Changing a nanobody's contacts with holo-[acyl-carrier-protein] synthase

Target, holo-[acyl-carrier-protein] synthase from Thermotogota: MNLNIRTGIDIVEISRMTESIAQRILGKDEKVIYDSLGGERRRMEFAAGRFAAKEAFVKALGRKDIEFSKIQFLTDEGGRPIPSDELKQLIKNSDLTVSISHEREYAVSIVILFGRDQNDNV
Starting nanobody, with residues numbered sequentially along the chain: EVQLVESGGGLVQPGGSLRLSCAASDYTFSTYNMGWYRQAPGKGREFVAAIHNDGSTRYADSVKGRFTISRDNSKNTVYLQMNSLRAEDTAVYYCAALRVLRPQKVYWGQGTQVTVSS

Structure prediction before any mutation:
Amino acid sequence: MNLNIRTGIDIVEISRMTESIAQRILGKDEKVIYDSLGGERRRMEFAAGRFAAKEAFVKALGRKDIEFSKIQFLTDEGGRPIPSDELKQLIKNSDLTVSISHEREYAVSIVILFGRDQNDNV
Amino acid sequence: EVQLVESGGGLVQPGGSLRLSCAASDYTFSTYNMGWYRQAPGKGREFVAAIHNDGSTRYADSVKGRFTISRDNSKNTVYLQMNSLRAEDTAVYYCAALRVLRPQKVYWGQGTQVTVSS
């Protein structure tokens, strides 16, 4: 069994997040989560965290041809990011783990992809 | 697996009122965050209003003071009261539900048409 591990990390300054950017990068279902948040600060933190996670995912995957609105990270009961079913199908033979953290000014995300039965082509 | 069914759309004159309803098929409705979205021809789907499972609300700037979102958990229904309707409110209105319990899922209704025309 070949274990292929790929990692991406990204950091986003929360203050650079705008409603316009959020509307461009958030997927249809992520927008529902975003719109349900009551405070503008919470919405900007959410959008910044998702932007960082999508950047980290693109880096880990090594592809630049995927629209950010197609890369969805939803939220579990505890508020932790989880990949959407659509994202799981996109990476079909790989598992994905994602973490997002934010501090006053920044959101950071790490994405780890690992596959058990495939080699990735270059 | 929740089904959402919108109703209450129709043709109304400018300045008129409509009340939209969205009935949910899930008996755990009280744990959902609910929202209304609209899509005019040739445009993207835009946010209208949201109501959290704790009852707090948020509105798009374009509808503040005219539209009111509310929920009745005993009837598994969310409402959108639309007053002082304008031609630019013409759209298909969609109900959305966010199940916050694990696993989180977003569900969409089929939409109901609202037409504001003299």

Every structure and every binding result described here was computed from modeled complexes of the two proteins, not measured in a laboratory.

The first mutant carried two swaps, histidine in place of Arg58 in the second CDR loop and glycine in place of Val106 in the third. Computed binding went down sharply, and the starting design remained the running best. Arg58 had formed a salt bridge with the target's Asp35 and a hydrogen bond to that residue's backbone, while Val106 had rested against the target's Asp29 and Val32. The mutant had no reliable modeled placement, so its new contacts can't be read. Losing arginine's firm positive charge may have hurt, but the swaps were not separated.

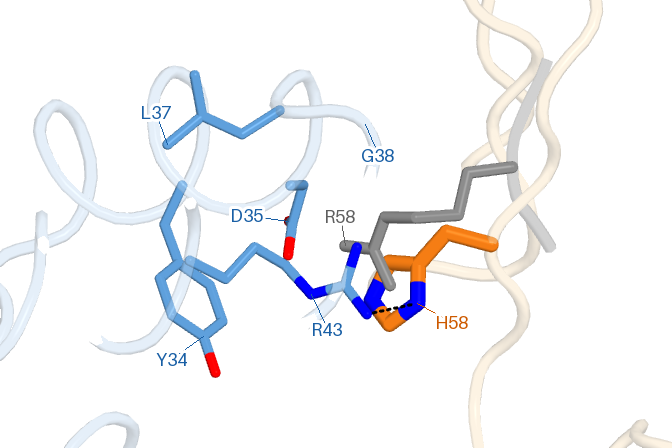
Close-up of histidine in place of Arg58, with the old side chain in gray, the new one in orange, and the target's Tyr34, Asp35, Leu37, Gly38 and Arg43 in blue. Dashes in these pictures mark polar contacts in a single prediction; the description keeps to bonds found in a majority of the models.

Next came asparagine in place of Arg58, together with isoleucine in place of Leu98 in the third CDR loop. Again there was a large drop in computed binding, and the running best stayed put. Leu98 had sat against the target's Ile33, a greasy pairing. Isoleucine is just as greasy, whereas asparagine is uncharged and can't form a salt bridge with the target's Asp35. That may be part of the loss, though the model gave no dependable pose to check.

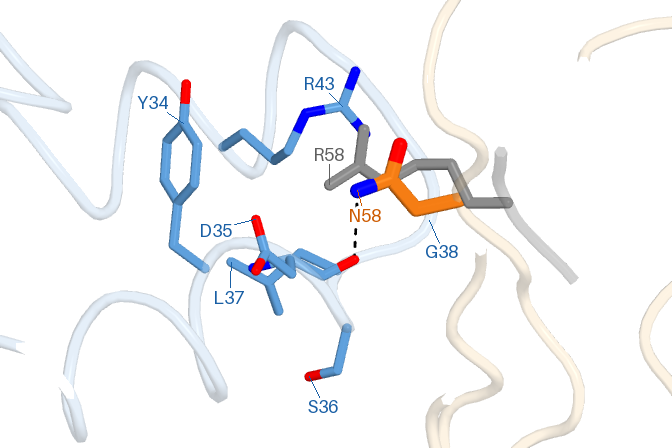
Close-up of asparagine in place of Arg58, near the target's Asp35, Ser36 and Arg43.

The third mutant paired glutamate in place of Leu101 with lysine in place of Arg102, neighbors in the third CDR loop. Computed binding went up, and both swaps were carried forward in a new running best. Leu101 had made no steady contact with the target, and neither did Glu101. Lys102 kept Arg102's place against the target's Glu77, and its positive charge still suited that negative residue. The contacts are essentially unchanged, so they don't explain the gain.

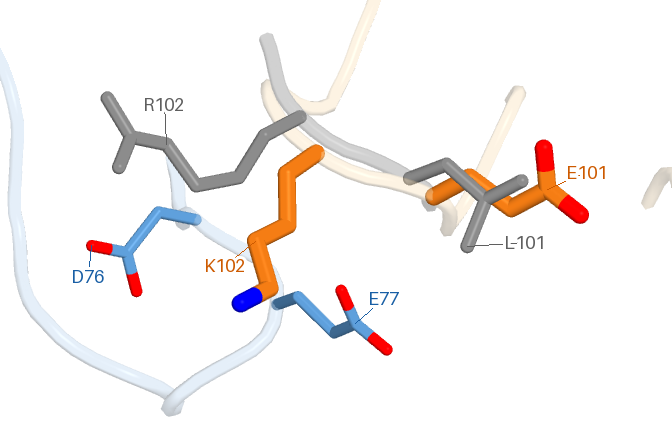
Close-up of lysine in place of Arg102 and glutamate in place of Leu101, near the target's Asp76 and Glu77.

Lysine in place of Arg58 was then tried with threonine in place of Leu98. This mutant's computed binding fell a long way, and the running best was kept. Lysine preserves the positive charge facing the target's Asp35, so charge alone evidently did not rescue the pair. Threonine is smaller and more polar than leucine, which may suit the target's Ile33 less well. With no trustworthy placement, the two effects can't be told apart.

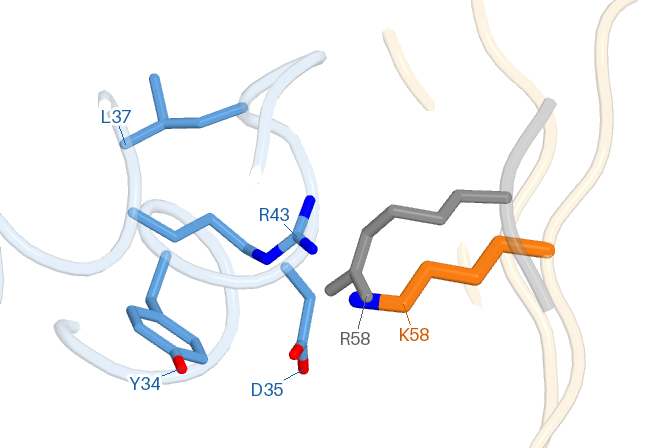
Close-up of lysine in place of Arg58, near the target's Asp35 and Arg43.

Another mutant had isoleucine in place of Arg58 and tyrosine in place of Lys102. Down went computed binding, by a large margin, and neither swap was kept. Both exchanged a positive side chain for an uncharged one, at positions where the running best faced the target's Asp35 and Glu77. Lost charge pairing is a plausible reason, but the pose was too uncertain to show what replaced the old contacts.

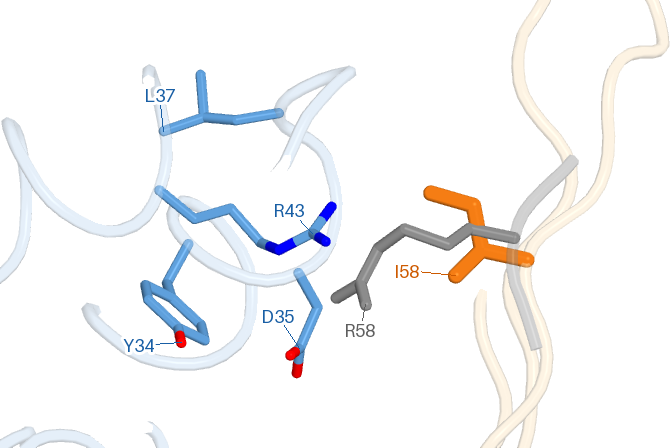
Close-up of isoleucine in place of Arg58, near the target's Asp35 and Arg43.

Phenylalanine in place of Leu98 was a single swap, so its result belongs to that position alone. Computed binding dropped steeply, and Leu98 stayed in the running best. Phenylalanine is greasy like leucine, but it is larger and aromatic. It may have been too bulky for the spot beside the target's Ile33, although no confident model was available to confirm this.

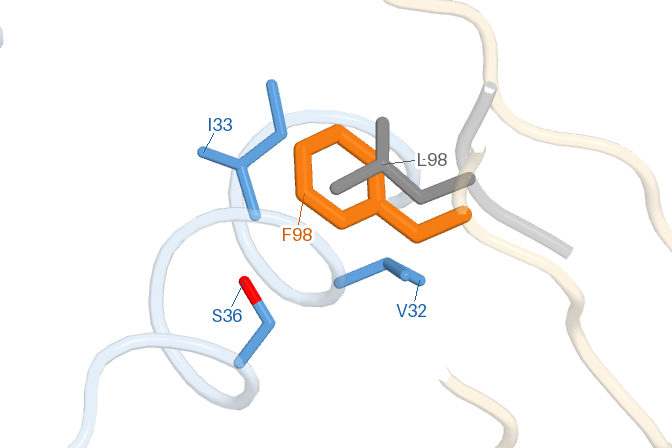
Close-up of phenylalanine in place of Leu98, near the target's Val32, Ile33 and Ser36.

Arginine in place of His52, in the second CDR loop, was also tested by itself. It raised computed binding and became part of the running best. His52 had made only a glancing contact with the target's Ser36. Arg52 touched Ser36, Leu37 and Gly38, each just as lightly. The longer side chain probably helped by reaching more of this target loop.

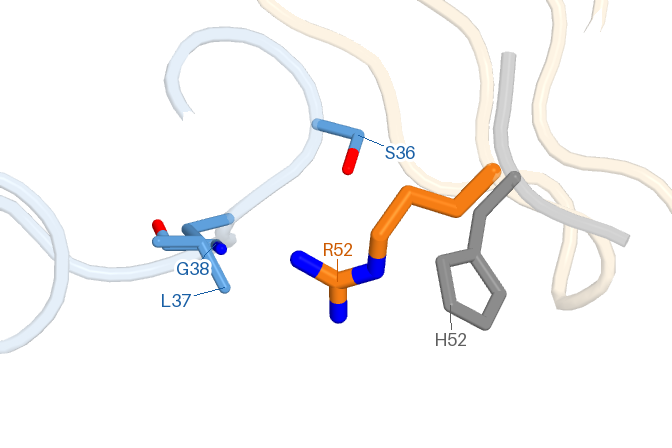
Close-up of arginine in place of His52, near the target's Ser36, Leu37 and Gly38.

The following mutant combined aspartate in place of Arg58 with methionine in place of Val106. Its computed binding was far lower than that of the running best, which did not change. Aspartate reverses the charge at position 58, setting a negative side chain where the target already offers the negative Asp35. Repulsion is a likely contributor. Methionine's share is unknown, since the complex could not be modeled with confidence.

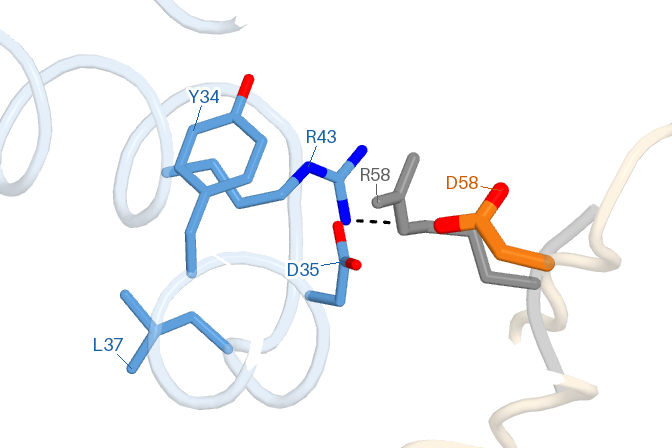
Close-up of aspartate in place of Arg58, near the target's Asp35 and Arg43.

Glutamine in place of Arg52 was joined by leucine in place of Ala96, in the third CDR loop. Computed binding went down heavily, leaving the running best as it was. Glutamine is shorter than arginine and uncharged, while leucine is bulkier than the small Ala96, which had sat against the target's Val32. Crowding at position 96 is one possible reason, but the model settled on no clear pose and the swaps came together.

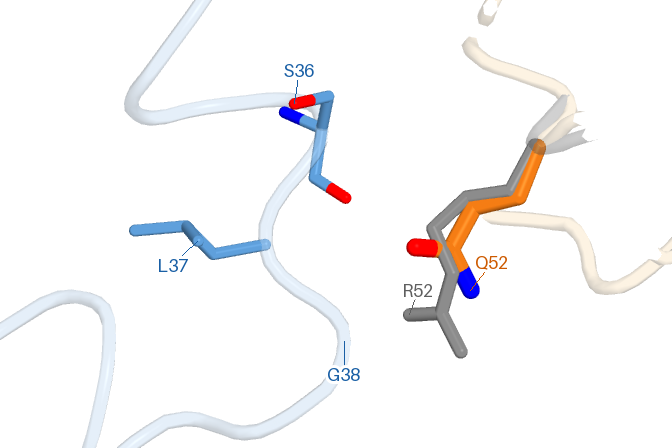
Close-up of glutamine in place of Arg52, laid onto the earlier design's pose, near the target's Ser36, Leu37 and Gly38.

Histidine returned in place of Arg58, this time beside tyrosine in place of Ala96. The result was another large fall in computed binding, and the running best held. His58 had no steady contact with the target, so the salt bridge to Asp35 was gone. Tyr96 still met the target's Val32, but Leu98 shifted from Ile33 to Val32 and Asn33 lost Ser36. The nanobody's Tyr37 left Asp35's side and gained a hydrogen bond to the backbone of the target's Lys31. That new bond did not make up for the rest.

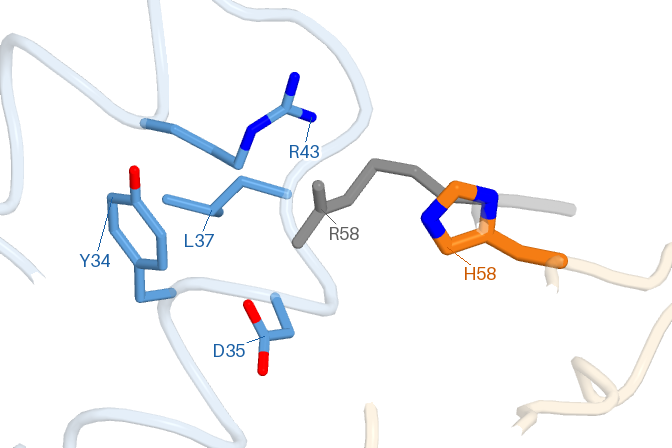
Close-up of histidine in place of Arg58, near the target's Asp35 and Arg43.

Two glycines came next, one in place of Ser56 in the second CDR loop and one in place of Lys102. Computed binding was about level with the running best, so neither was carried forward. Position 56 had no steady target contact before or after. Lys102 had rested against the target's Glu77 and Gly79, whereas Gly102 only grazed Asp76 and Glu77. Gln104 gained contact with the target's Thr75, including a hydrogen bond between the two backbones, which may have offset the loss.

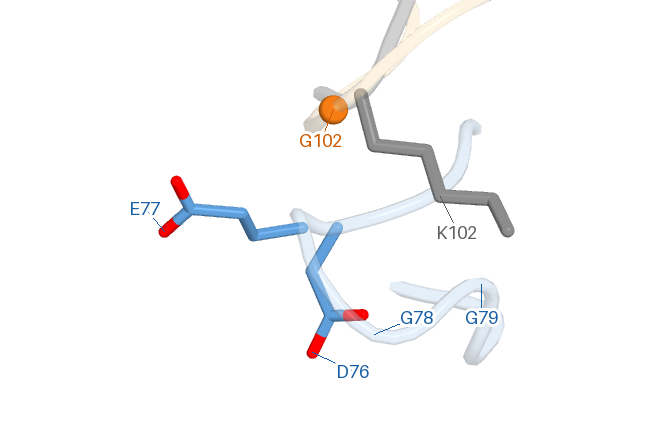
Close-up of glycine in place of Lys102, near the target's Asp76, Glu77, Gly78 and Gly79.

Glycine in place of Arg58 was combined with valine in place of Ala96. Computed binding went down, though less drastically than with histidine and tyrosine at these positions, and the running best stayed. Gly58 has no side chain to reach the target's Asp35, and that contact vanished. Val96 still touched the target's Val32, while the nanobody's Asn33 lost Ser36. The missing salt bridge is a reasonable suspect, but valine was not tested apart from it.

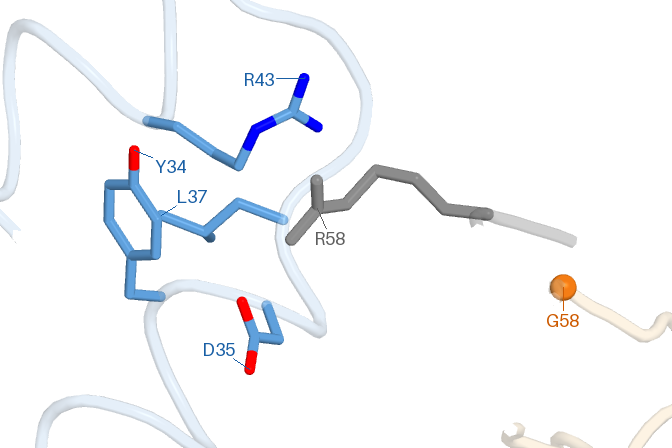
Close-up of glycine in place of Arg58, near the target's Asp35 and Arg43.

Lysine in place of Ala50, in the second CDR loop, was a lone swap. It cut computed binding severely, and Ala50 was retained in the running best. Alanine had only brushed the target's Asp35, while Lys50 lay firmly against Asp35 and Ser36. More contact, and a positive charge near a negative residue, would seem helpful. The listed contacts don't explain this loss.

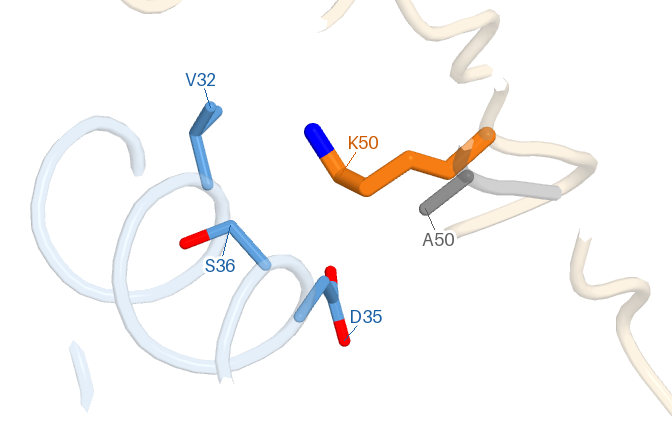
Close-up of lysine in place of Ala50, near the target's Val32, Asp35 and Ser36.

A further mutant had glycine in place of Ala50 and aspartate in place of Leu98. Its computed binding was lower, and the running best was unchanged. Gly50 lost the faint touch on the target's Asp35. Asp98 gave up Ile33 for a hydrogen bond to the target's Ser36. Gln104 and Val106 moved against Ile33 and Arg52 met Gly38, but Pro103 lost Asp76. A charged side chain probably suits the greasy neighborhood of Ile33 poorly, though glycine may share the blame.

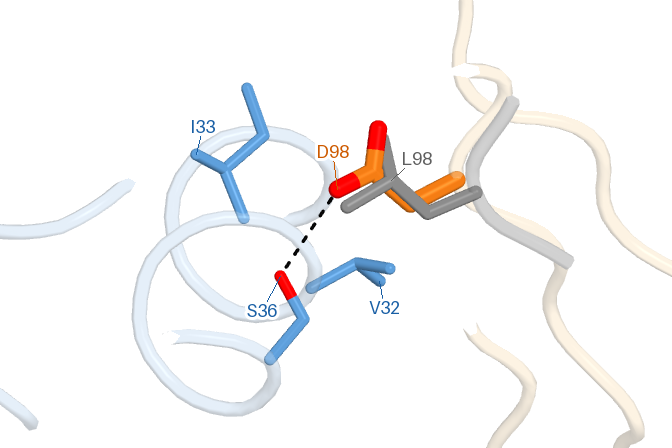
Close-up of aspartate in place of Leu98, near the target's Val32, Ile33 and Ser36.

Valine in place of Ala50 was then paired with tryptophan in place of Ser56. Computed binding went up, and the mutant became the running best with both swaps. Val50 settled against the target's Ser36. Trp56 covered Ser36, Leu37 and Gly38, where Ser56 had made no steady contact, and Arg52 now rested more firmly on Ser36. The added surface from larger side chains likely helped, but the two contributions can't be divided.

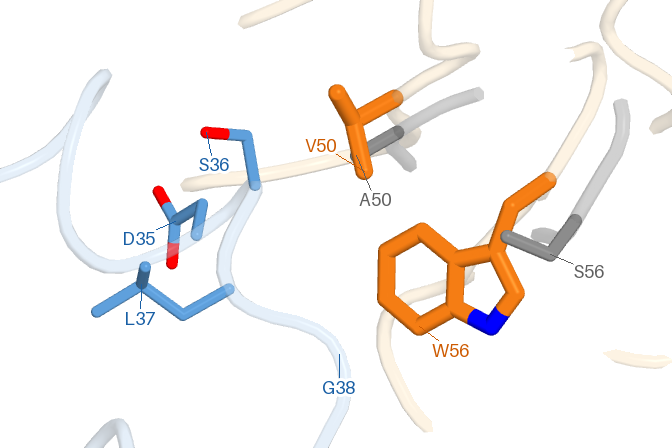
Close-up of tryptophan in place of Ser56 and valine in place of Ala50, near the target's Asp35, Ser36, Leu37 and Gly38.

Methionine in place of Arg58 arrived with leucine in place of Pro103, in the third CDR loop. Computed binding went down, and neither swap was adopted. Met58 still touched the target's Arg43 but had no charge to pair with Asp35. Leu103 kept Asp76 and exchanged Glu77 for Ile82, while Lys102 lost Gly79. Losing the salt bridge may have outweighed the new greasy contact.

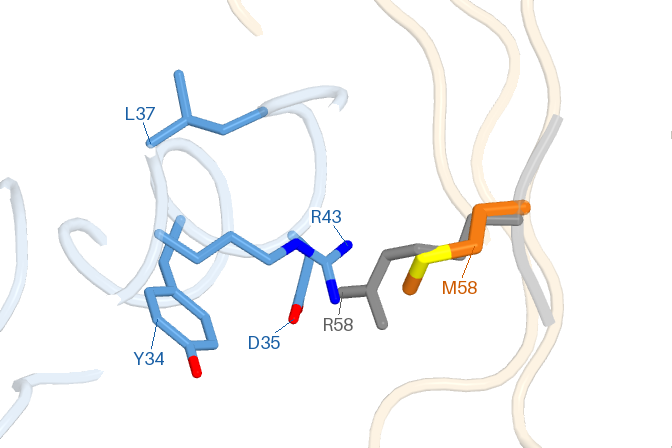
Close-up of methionine in place of Arg58, near the target's Asp35 and Arg43.

Lysine in place of Arg58 was tried again, now with asparagine in place of Val106. The drop in computed binding was large, and the running best was kept. Lys58 showed no contact with the target's Asp35, only an unfavorable closeness to the like-charged Arg43. Asn106 kept Asp29 and Val32 and added hydrogen bonds to Asp29, yet Val50 lost Ser36 and Ala96 lost Val32. The polar gains evidently did not cover those losses.

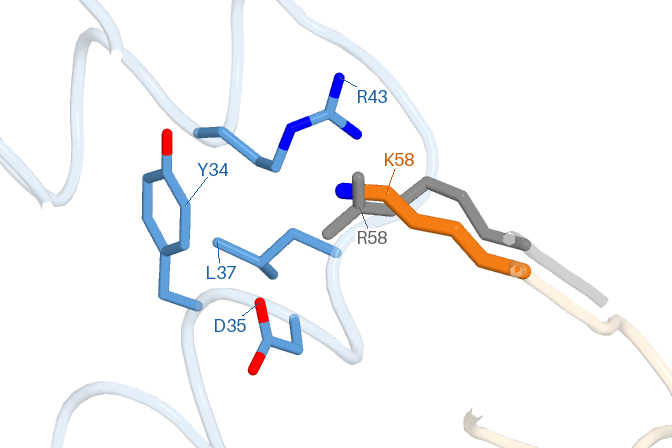
Close-up of lysine in place of Arg58, near the target's Asp35 and Arg43.

Serine in place of Arg58 was joined by threonine in place of Pro103. Computed binding was about the same, and the running best was not replaced. Ser58 made no steady contact, so the salt bridge to the target's Asp35 disappeared. Thr103 kept Asp76 but not Glu77, and Lys102 lost both Glu77 and Gly79. Gln104 gained Ile33. That single gain hardly seems enough to balance the losses, so the contacts leave this result unexplained.

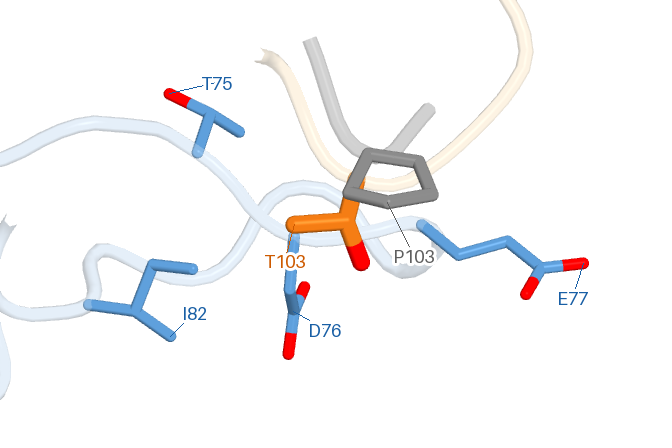
Close-up of threonine in place of Pro103, near the target's Thr75, Asp76, Glu77 and Ile82.

Tyrosine in place of Ala96 was tested once more, with glutamate in place of Leu98. Computed binding went far down, and the running best stood. Tyr96 still met the target's Val32. Glu98 touched Val32 and Ile33 and formed a hydrogen bond to Ser36, while Tyr37 gained one to the backbone of Lys31. Against that, Tyr37 lost its contact with Asp35, and Arg52 lost Ser36. Placing a negative charge among greasy target residues may have been costly.

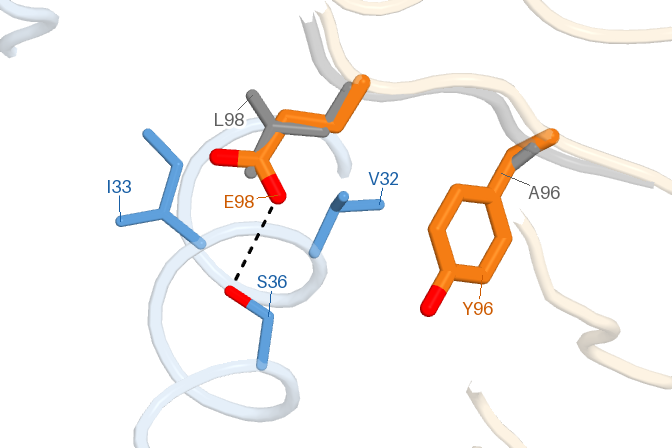
Close-up of glutamate in place of Leu98 and tyrosine in place of Ala96, near the target's Val32, Ile33 and Ser36.

The overall best was therefore the mutant that added Val50 and Trp56 to Arg52, Glu101 and Lys102. Its computed binding was far above that of the starting design.

Best design: EVQLVESGGGLVQPGGSLRLSCAASDYTFSTYNMGWYRQAPGKGREFVAVIRNDGWTRYADSVKGRFTISRDNSKNTVYLQMNSLRAEDTAVYYCAALRVEKPQKVYWGQGTQVTVSS

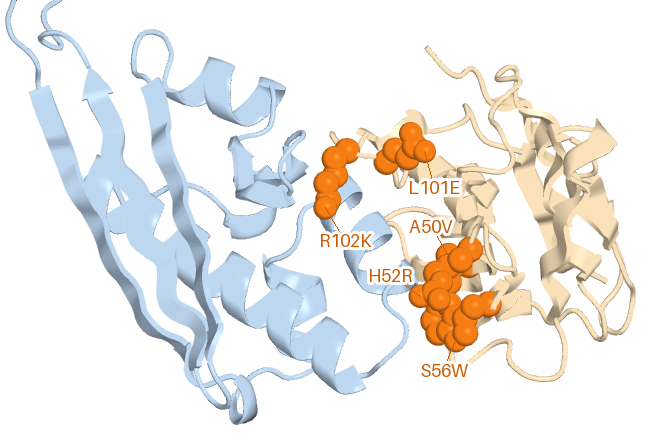
The whole final complex, with the target in pale blue, the nanobody in pale orange, and the side chains that differ from the start as orange spheres.

For this target, the predictions favor a nanobody that covers the stretch from Ser36 to Gly38 with its second CDR loop. Arginine at position 52 has the clearest support, because it helped by itself. Valine at 50 and tryptophan at 56 helped as a pair. Lysine at 50 is best avoided.

At position 98, the predictions favor leucine against the target's Ile33. Phenylalanine alone was far worse, and isoleucine, threonine, aspartate and glutamate all appeared in weaker mutants, though always with another swap. Small alanine at 96, beside the target's Val32, and valine at 106, beside Asp29 and Val32, are also sensible to keep. Their replacements were never tested alone, so that advice is weaker.

Arginine at 58 pairs with the target's Asp35, and most mutants lacking it fell. None isolated the position, however, and serine there, alongside threonine at 103, cost nothing overall. Keeping arginine is the cautious choice, not a proven need.

Near the target's Glu77, a positive side chain at 102 makes chemical sense, and lysine came in with a gain shared with glutamate at 101. Yet glycine at 102, paired with glycine at 56, was about neutral, so this edge seems more forgiving. Proline at 103 can stay, since neither replacement brought an improvement.